Researcher: How does a small helical binder cover a surface where greasy side chains lie among lysines, arginines and exposed backbone groups, all needing different partners? That is the problem at this site on toxin YoeB from Bacteroidota.

The target sequence is: MAKQIVWSARAHTDRKHILEYWANRNRSKTYSRKLNRLFNEAVQLVAIHPKIGKKTSKEHTRIKIVRDYFVIYEETESEIHILTIWNSHQDPENLEWEF

The starting minibinder is: KIKVSEAKLALMRRLLERAGFGGADFLVRWLENAEDQAEFDRAADAFNRFLDRQFMRGKLTLEEFEELHDVLIDIIFDRRRREARQ

Computed backbone of the complex, before any changes:
């Protein structure tokens, strides 16, 4: 049974900034729409199969790859909390989850 | 040329073979031989998309997917650490 997806304020902001970045850079929303669909597909897969993500240093917290990004999420009994979307090209020392 | 841990590449090959995907070794070779960051990113994305497709088609178990996905993330992250130190 799929768990309910809950987007944190941080993850919502991250997603918005990522999609805006690509829309502005490309002067078109085409890639941003594709990327948003990929985020949604990944979180739906995680909702059904929470254990597919790589474990991190924090309990119940895992990472799923989507293109150049890491979607970091936490599993509870009934929910999947999307904590942040991290650009894999950024310095790993700036990421608070170790893995 | 972008260097990736030989041990992690060997693990990735072993996991692919155990999952019945020895024929997908070309993806591992692509990661191994990528010449710059852009090529490495394309190889990593291709590998991730391969995993997602095979899992959704029922050709990978959850355990097989997790193991391969884990080592791919390790490879991506190790590469970023090495570049940051150069």
């Amino acid at each position: 049974m799929a768990k309910q997806i809950v987007w944190s304020a941080r993850a919502h902001t991250d997603r918005k900034h990522i999609l805006e970045y690509w829309a502005n850079r490309n002067r078109s929303k085409t890639y941003s729409r594709k990327l948003n669909r990929l985020f949604n597909e990944a979180v739906q897969l995680v909702a059904i199969h929470p254990k597919i993500g790589k474990k991190t240093s924090k309990e119940h917290t895992r990472i799923k790859i989507v293109r150049d990004y890491f979607v970091i999420y936490e599993e509870t009994e009934s929910e999947i909390h999307i904590l942040t979307i991290w650009n894999s090209h950024q310095d790993p020392e700036n990421l608070e989850w170790e893995f | 040329k972008i260097k990736v841990s030989e041990a992690k590449l060997a693990l990735m090959r072993r996991l692919l073979e155990r999952a019945g995907f020895g024929g997908a070794d070309f993806l591992v070779r692509w990661l191994e031989n990528a010449e710059d960051q852009a090529e490495f990113d394309r190889a990593a994305d291709a590998f991730n998309r391969f995993l997602d497709r095979q899992f959704m088609r029922g050709k990978l178990t959850l355990e097989e997917f997790e193991e391969l996905h884990d080592v791919l993330i390790d490879i991506i992250f190790d590469r970023r650490r090495r570049e940051a130190r150069q």

Modeller: The binder meets it with its third and fourth helices. Every structure and outcome here comes from computed predictions of the interface, not from measurement.

Researcher: The first mutant carries D52Q and D70W. Binder D52 forms a salt bridge with target K64, and binder D70 rests against target K54. Is the pair predicted to strengthen or weaken the complex?

Modeller: To weaken it, so the start remains the running best. Q52 hydrogen-bonds to target K64, and W70 to the backbone of target K51, I52 and G53. Contacts elsewhere disappear, including binder I73 against target F70, so accommodating the tryptophan may shift the helix, though neither edit is isolated.

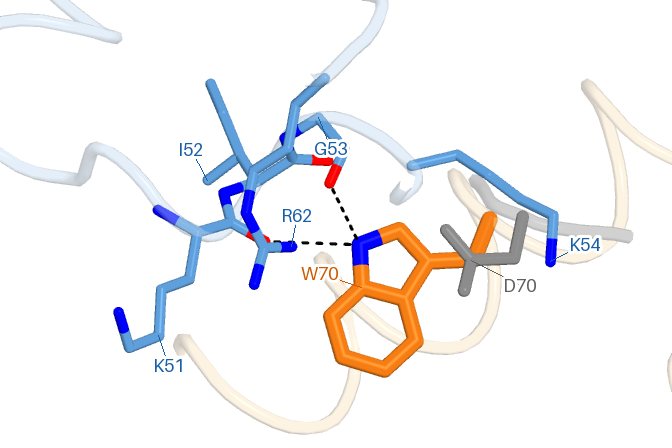
Binder D70W beside target K51, I52, G53 and K54, with the old side chain gray, the new one orange and target residues blue. Dashes in these pictures mark polar contacts in a single prediction; a bond that most other predictions lack is treated as absent in the text.

Researcher: Binder N48 hydrogen-bonds to target K64 and the I65 backbone, while binder F55 covers target L45, H49 and I52. Is N48T with F55L a predicted gain in affinity?

Modeller: No, modelled affinity is about unchanged, and neither edit is kept. T48 loses the hydrogen bonds but still touches target I65, and L55 still meets target L45 and I52. That remaining packing may suffice.

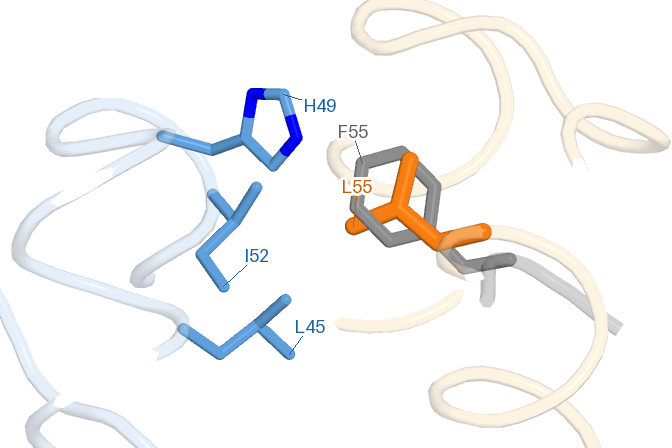
Binder F55L with target L45, H49 and I52.

Researcher: Binder D45 pairs with target R67. Binder H69 lies against target K64 and I65, hydrogen-bonding to the latter's backbone. Do D45E and H69V reduce predicted binding?

Modeller: Yes, greatly. The mutant cannot be placed reliably on the target, so its contacts are unknown. I suspect H69V, since glutamate preserves a charge whereas valine's side chain cannot hydrogen-bond.

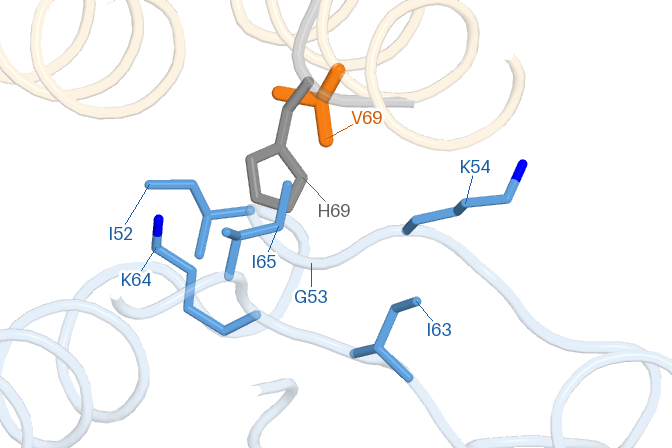
Binder H69V with target residues including I63, K64 and I65.

Researcher: Binder D41 hydrogen-bonds to target H89 but sits near the like charge of target D68. Does D41Q, with N48M at the asparagine that bonds to target K64 and I65, strengthen or weaken the modelled complex?

Modeller: Weakens it. Q41 touches target D68 and H89 and bonds to the R67 backbone, while M48 only leans on target I65. Any relief of repulsion may be outweighed by fitting a longer, nonpolar side chain into a polar spot.

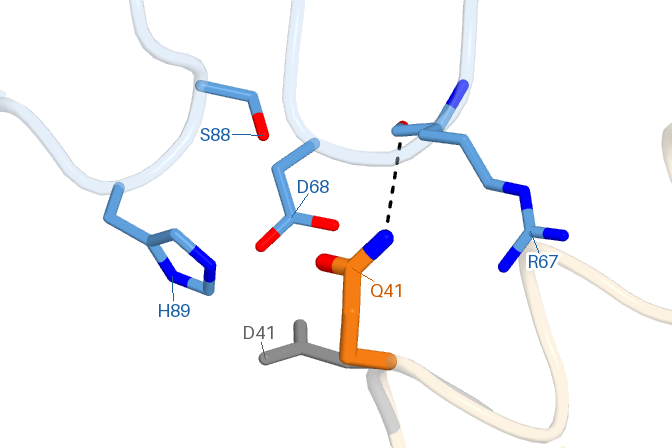
Binder D41Q with target R67, D68, S88 and H89.

Researcher: Binder E66 and D74 form salt bridges with target R62 and K54, respectively. Is E66Q with D74E a predicted gain in affinity?

Modeller: Yes, computed affinity improves greatly, and this becomes the running best. Q66 trades its salt bridge for a hydrogen bond to the target K51 backbone, while E74 retains the bridge to target K54. The amide may suit that loop, and the longer acid may reach the lysine more comfortably, but their shares cannot be separated.

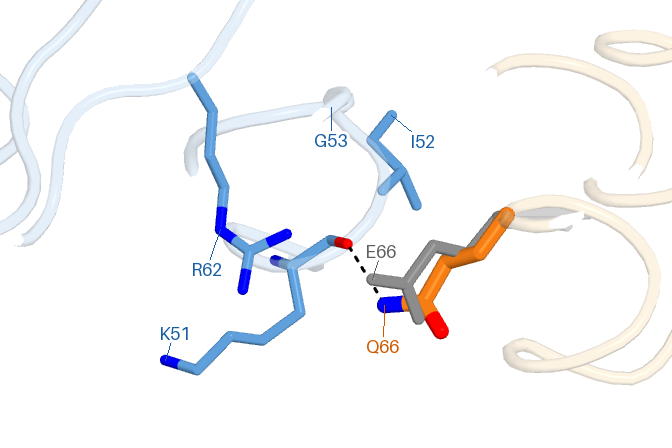
Binder E66Q with target K51, I52, G53 and R62.

Researcher: On that background, D41L replaces the acid touching target H89, and E74S the one paired with target K54. Do they reduce predicted binding?

Modeller: Yes, they reduce it. L41 touches target H89 without a hydrogen bond, and S74 has no lasting partner. Losing either polar interaction could account for the decline.

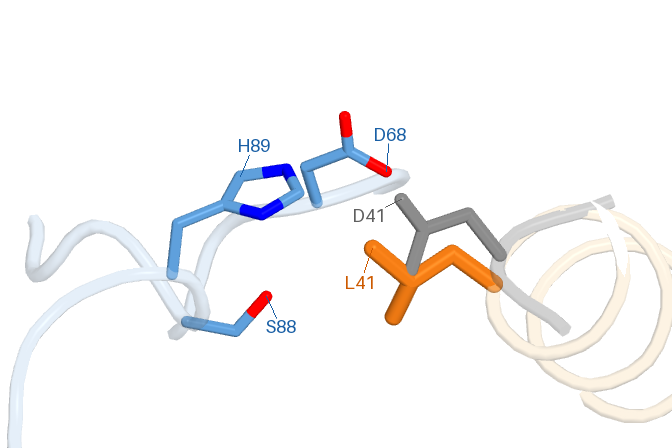
Binder D41L with target D68, S88 and H89.

Researcher: Binder L62 rests on target K51 and I52, and binder A84 just grazes target D91. Do L62F and A84H strengthen or weaken the predicted complex?

Modeller: They weaken it. F62 keeps the same partners, while H84 touches target Q90 and D91 and bonds to the backbone of target H89 and D91. These added contacts do not explain the loss.

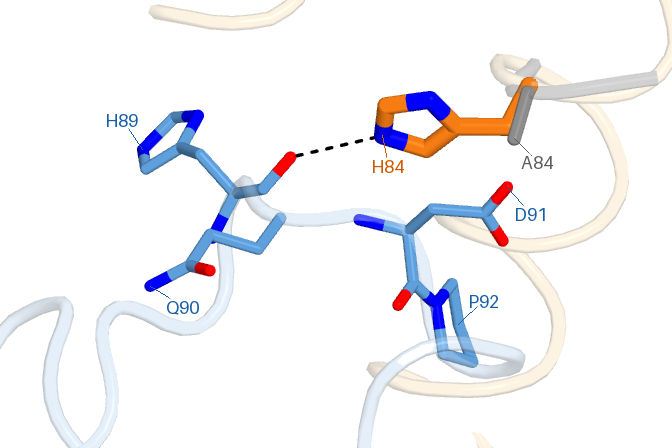
Binder A84H with target H89, Q90, D91 and P92.

Researcher: Binder I73 sits among target K54, I63, I65, F70 and F99. Is I73F expected to be a gain-of-affinity substitution?

Modeller: Yes, predicted affinity improves, and the edit joins the running best. F73 has the same neighbours, and binder I76 now reaches target I65. The larger aromatic side chain probably fills this mostly hydrophobic patch more completely.

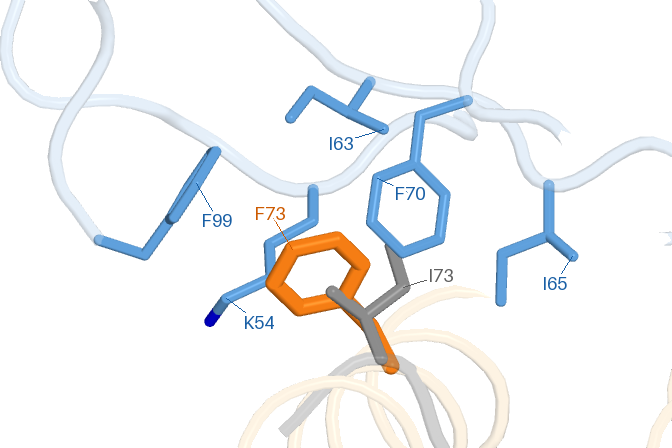
Binder I73F with target K54, I63, I65, F70 and F99.

Researcher: Binder F55 covers target L45, H49 and I52, and binder F77 meets target F70, P92, L95 and F99. Do F55S and F77V reduce modelled binding?

Modeller: No, predicted binding holds, and the running best stays. S55 retains only target L45, while V77 keeps all but target L95. Neither ring seems essential, perhaps because binder F73 still anchors the hydrophobic centre.

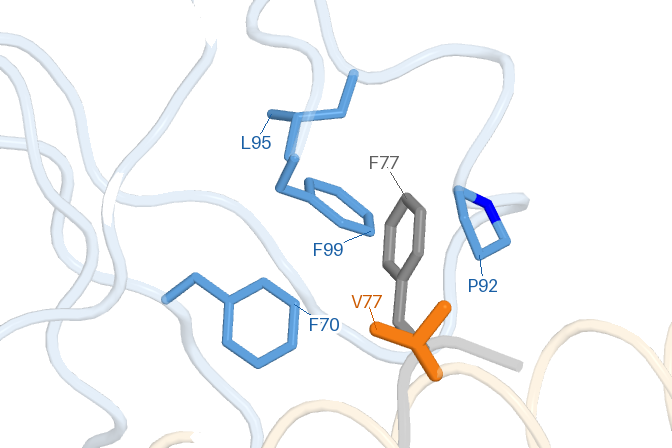
Binder F77V with target F70, P92, L95 and F99.

Researcher: Binder H69 bonds to the target I65 backbone, and binder R80 to target H89 and the S88 backbone. Do H69I and R80Q strengthen or weaken the computed complex?

Modeller: They weaken it. I69 merely brushes target I52 and I65. Q80 keeps its bond to target H89 but loses the one to S88, and binder L72 comes away from target I65. The lost backbone bonds may help seat the helix, and a new salt bridge from binder D70 to target K54 does not compensate.

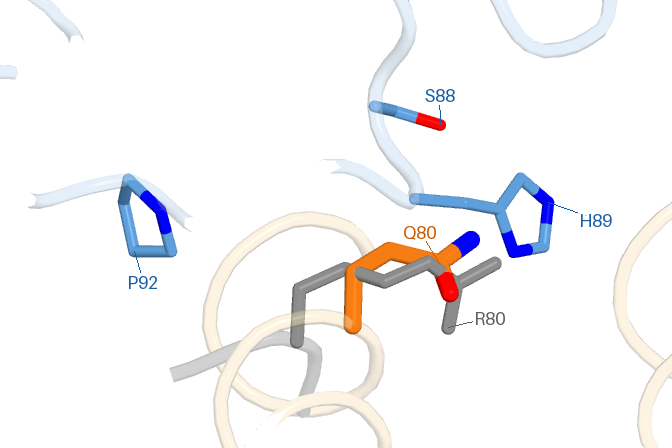
Binder R80Q with target S88, H89 and P92.

Researcher: Binder Q66 hydrogen-bonds to the target K51 backbone. Is Q66W a predicted gain-of-affinity substitution?

Modeller: No, it sharply reduces modelled affinity. W66 lies against target I52 and K55 and bonds to the G53 backbone instead. This loop seems to suit a slim amide much better than a bulky ring, even one that finds a hydrogen bond.

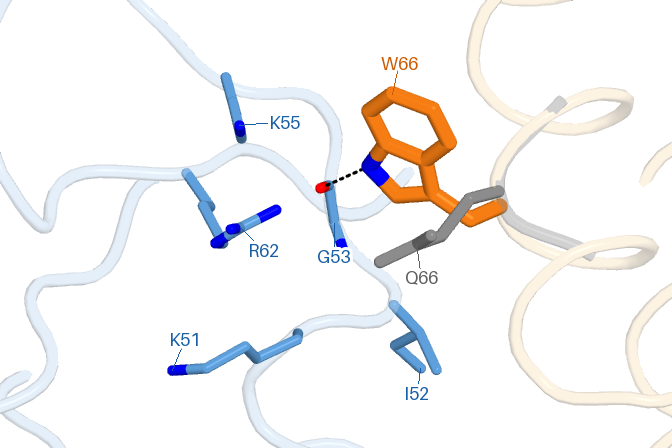
Binder Q66W with target K51, I52, G53 and K55.

Researcher: Binder F73 occupies the patch around target I65, F70 and F99, and binder E74 pairs with target K54. Do F73I and E74Y reduce predicted binding?

Modeller: Yes, they do. I73 misses target F99, and Y74 finds no stable contact. That fits both the earlier advantage of phenylalanine and the decline when E74S removed the same salt bridge alongside another edit.

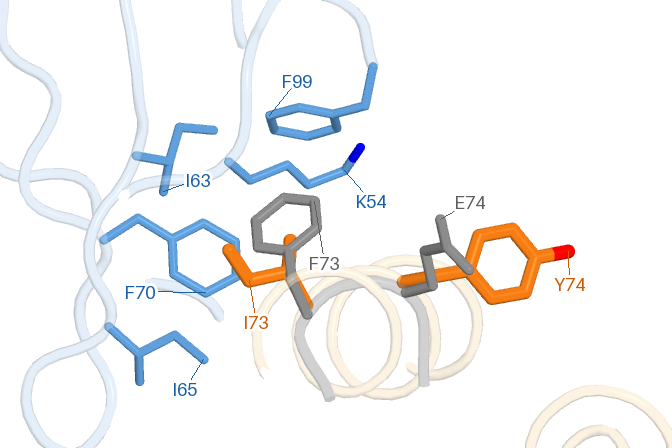
Binder F73I and E74Y with target K54, I63, I65, F70 and F99.

Researcher: Binder F77 touches target F70, P92, L95 and F99, while binder R79 has no steady partner. Do F77M and R79N strengthen or weaken the modelled complex?

Modeller: They strengthen it, and both enter the running best. M77 exchanges target F99 for E96, and N79 stays out of contact. Binder R81 gains a salt bridge to target E96, and binder E83 a hydrogen bond to target H89. Flexible methionine may let this end of the helix settle, although R79N could contribute indirectly.

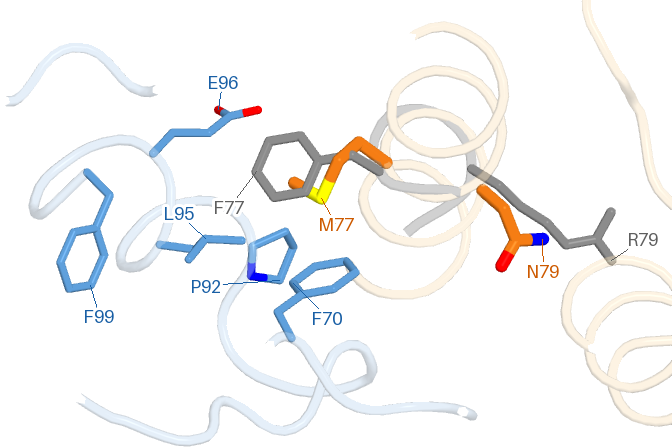
Binder F77M and R79N with target F70, P92, L95, E96 and F99.

Researcher: Is E83V, at the binder glutamate now bonded to target H89, a predicted gain in affinity?

Modeller: No, computed affinity is about the same, so E83 stays. V83 makes no lasting contact, and binder Q37 also leaves target H89. These peripheral interactions probably contribute little.

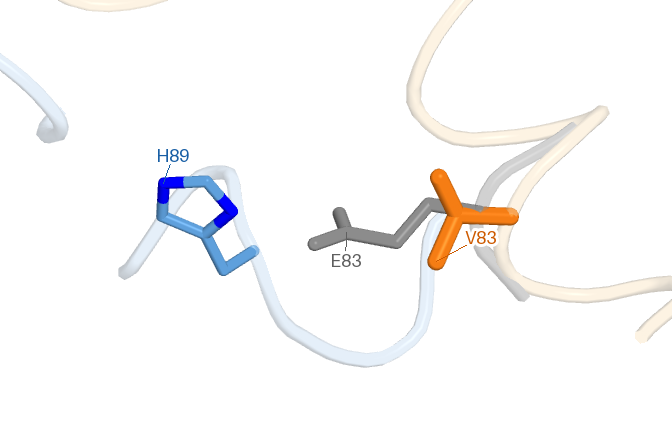
Binder E83V with target H89.

Researcher: Binder N48 bonds to target K64 and I65, and binder F65 touches target I52. Do N48G and F65W reduce predicted binding?

Modeller: Yes, severely. G48 loses hold of the target, while W65 still touches target I52. Threonine was tolerated at binder position 48, so lost hydrogen bonds alone seem insufficient. Glycine also removes packing and may loosen the helix, or the tryptophan may crowd its surroundings.

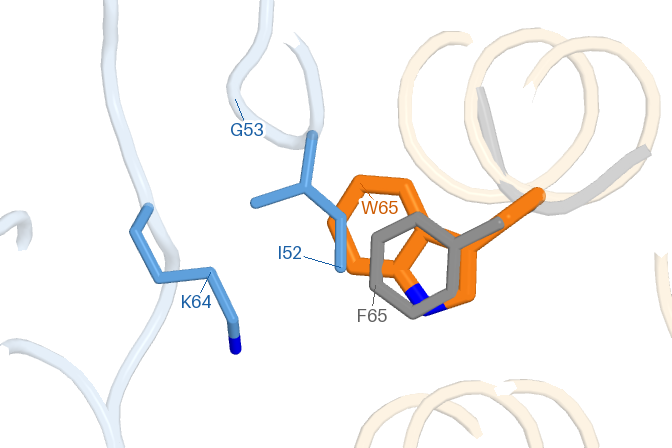
Binder F65W with target I52, G53 and K64.

Researcher: Binder D45 forms a salt bridge with target R67. Does D45E alone strengthen or weaken the predicted complex?

Modeller: It does neither, and is not kept. E45 preserves the bridge, so either acid seems adequate. This points to H69V as the cause of the earlier large loss, although the background has since changed.

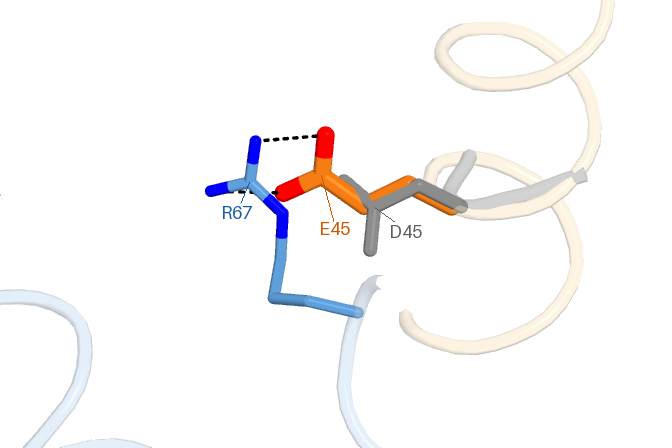
Binder D45E with target R67.

Researcher: Binder F55 lies on target L45, H49 and I52, while binder I75 has no regular target contact. Is F55L with I75M a modelled gain in affinity?

Modeller: No, predicted affinity is essentially unchanged, as is the running best. L55 reaches the same residues, and M75 remains unengaged. Again, the ring at binder position 55 appears dispensable.

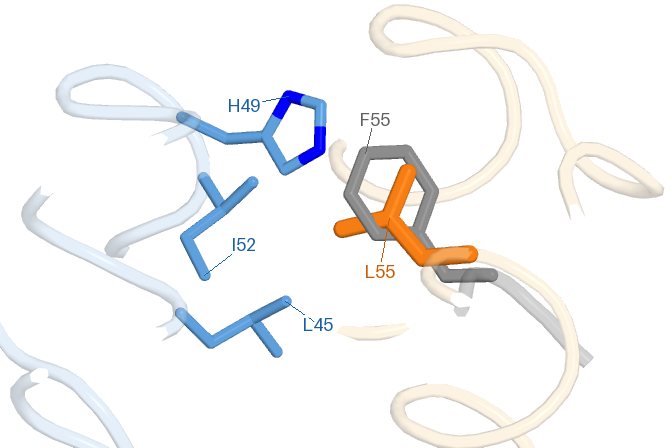
Binder F55L with target L45, H49 and I52.

Researcher: Binder D52 pairs with target K64, and binder R53 has no steady partner. Do D52V and R53E reduce predicted binding?

Modeller: No, it holds, without displacing the running best. V52 only skims target L45 and K64, and E53 stays out of contact. The salt bridge looks optional, which casts more suspicion on D70W in the first mutant.

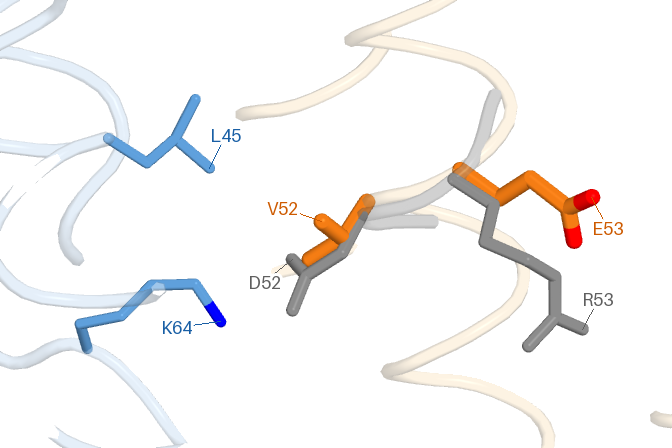
Binder D52V and R53E with target L45 and K64.

Researcher: Which design comes out best overall?

Modeller: The one carrying E66Q, I73F, D74E, F77M and R79N. It is predicted to bind far better than the start, with a confidently modelled interface.

Its sequence is: KIKVSEAKLALMRRLLERAGFGGADFLVRWLENAEDQAEFDRAADAFNRFLDRQFMRGKLTLEEFQELHDVLFEIIMDNRRREARQ

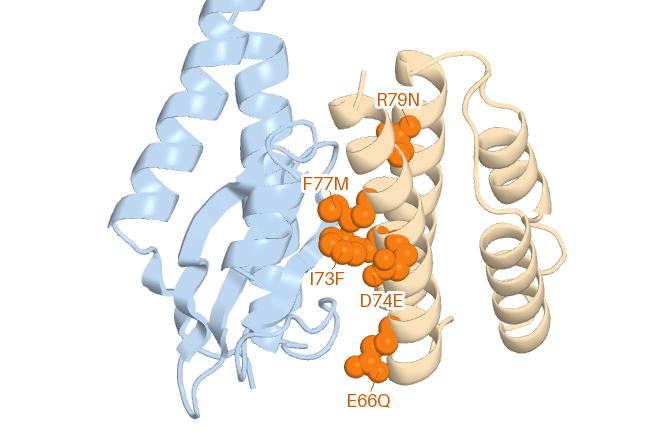
The final complex, with the target pale blue, the binder pale orange and side chains that differ from the start as orange spheres.

Researcher: What does this target want from a binder?

Modeller: The predictions favor a hydrophobic centre on the fourth helix, flanked by well-fitted polar groups. At binder position 73, they prefer phenylalanine to isoleucine against target I63, I65 and F70. Around it, they favor binder Q66 and H69 bonding to the backbone of target K51 and I65, and binder E74 pairing with target K54. Further along, they favor binder M77 near target P92 and L95, and keeping binder R80 beside target S88. On the third helix, position 48 accepts a compact polar side chain, asparagine or threonine, against target I65. Apart from F73 and the preference for glutamine over tryptophan at 66, these assignments rest on paired edits and are less certain.

Binder positions 52, 55 and 83 are forgiving, and 45 takes either acid. The predictions argue most directly against tryptophan at binder position 66. Paired edits also warn against aliphatic residues at 69, losing the acid at 41 or 74, glycine or methionine at 48, and extra bulk at 62, 65, 70 or 84, even where the larger side chain adds contacts.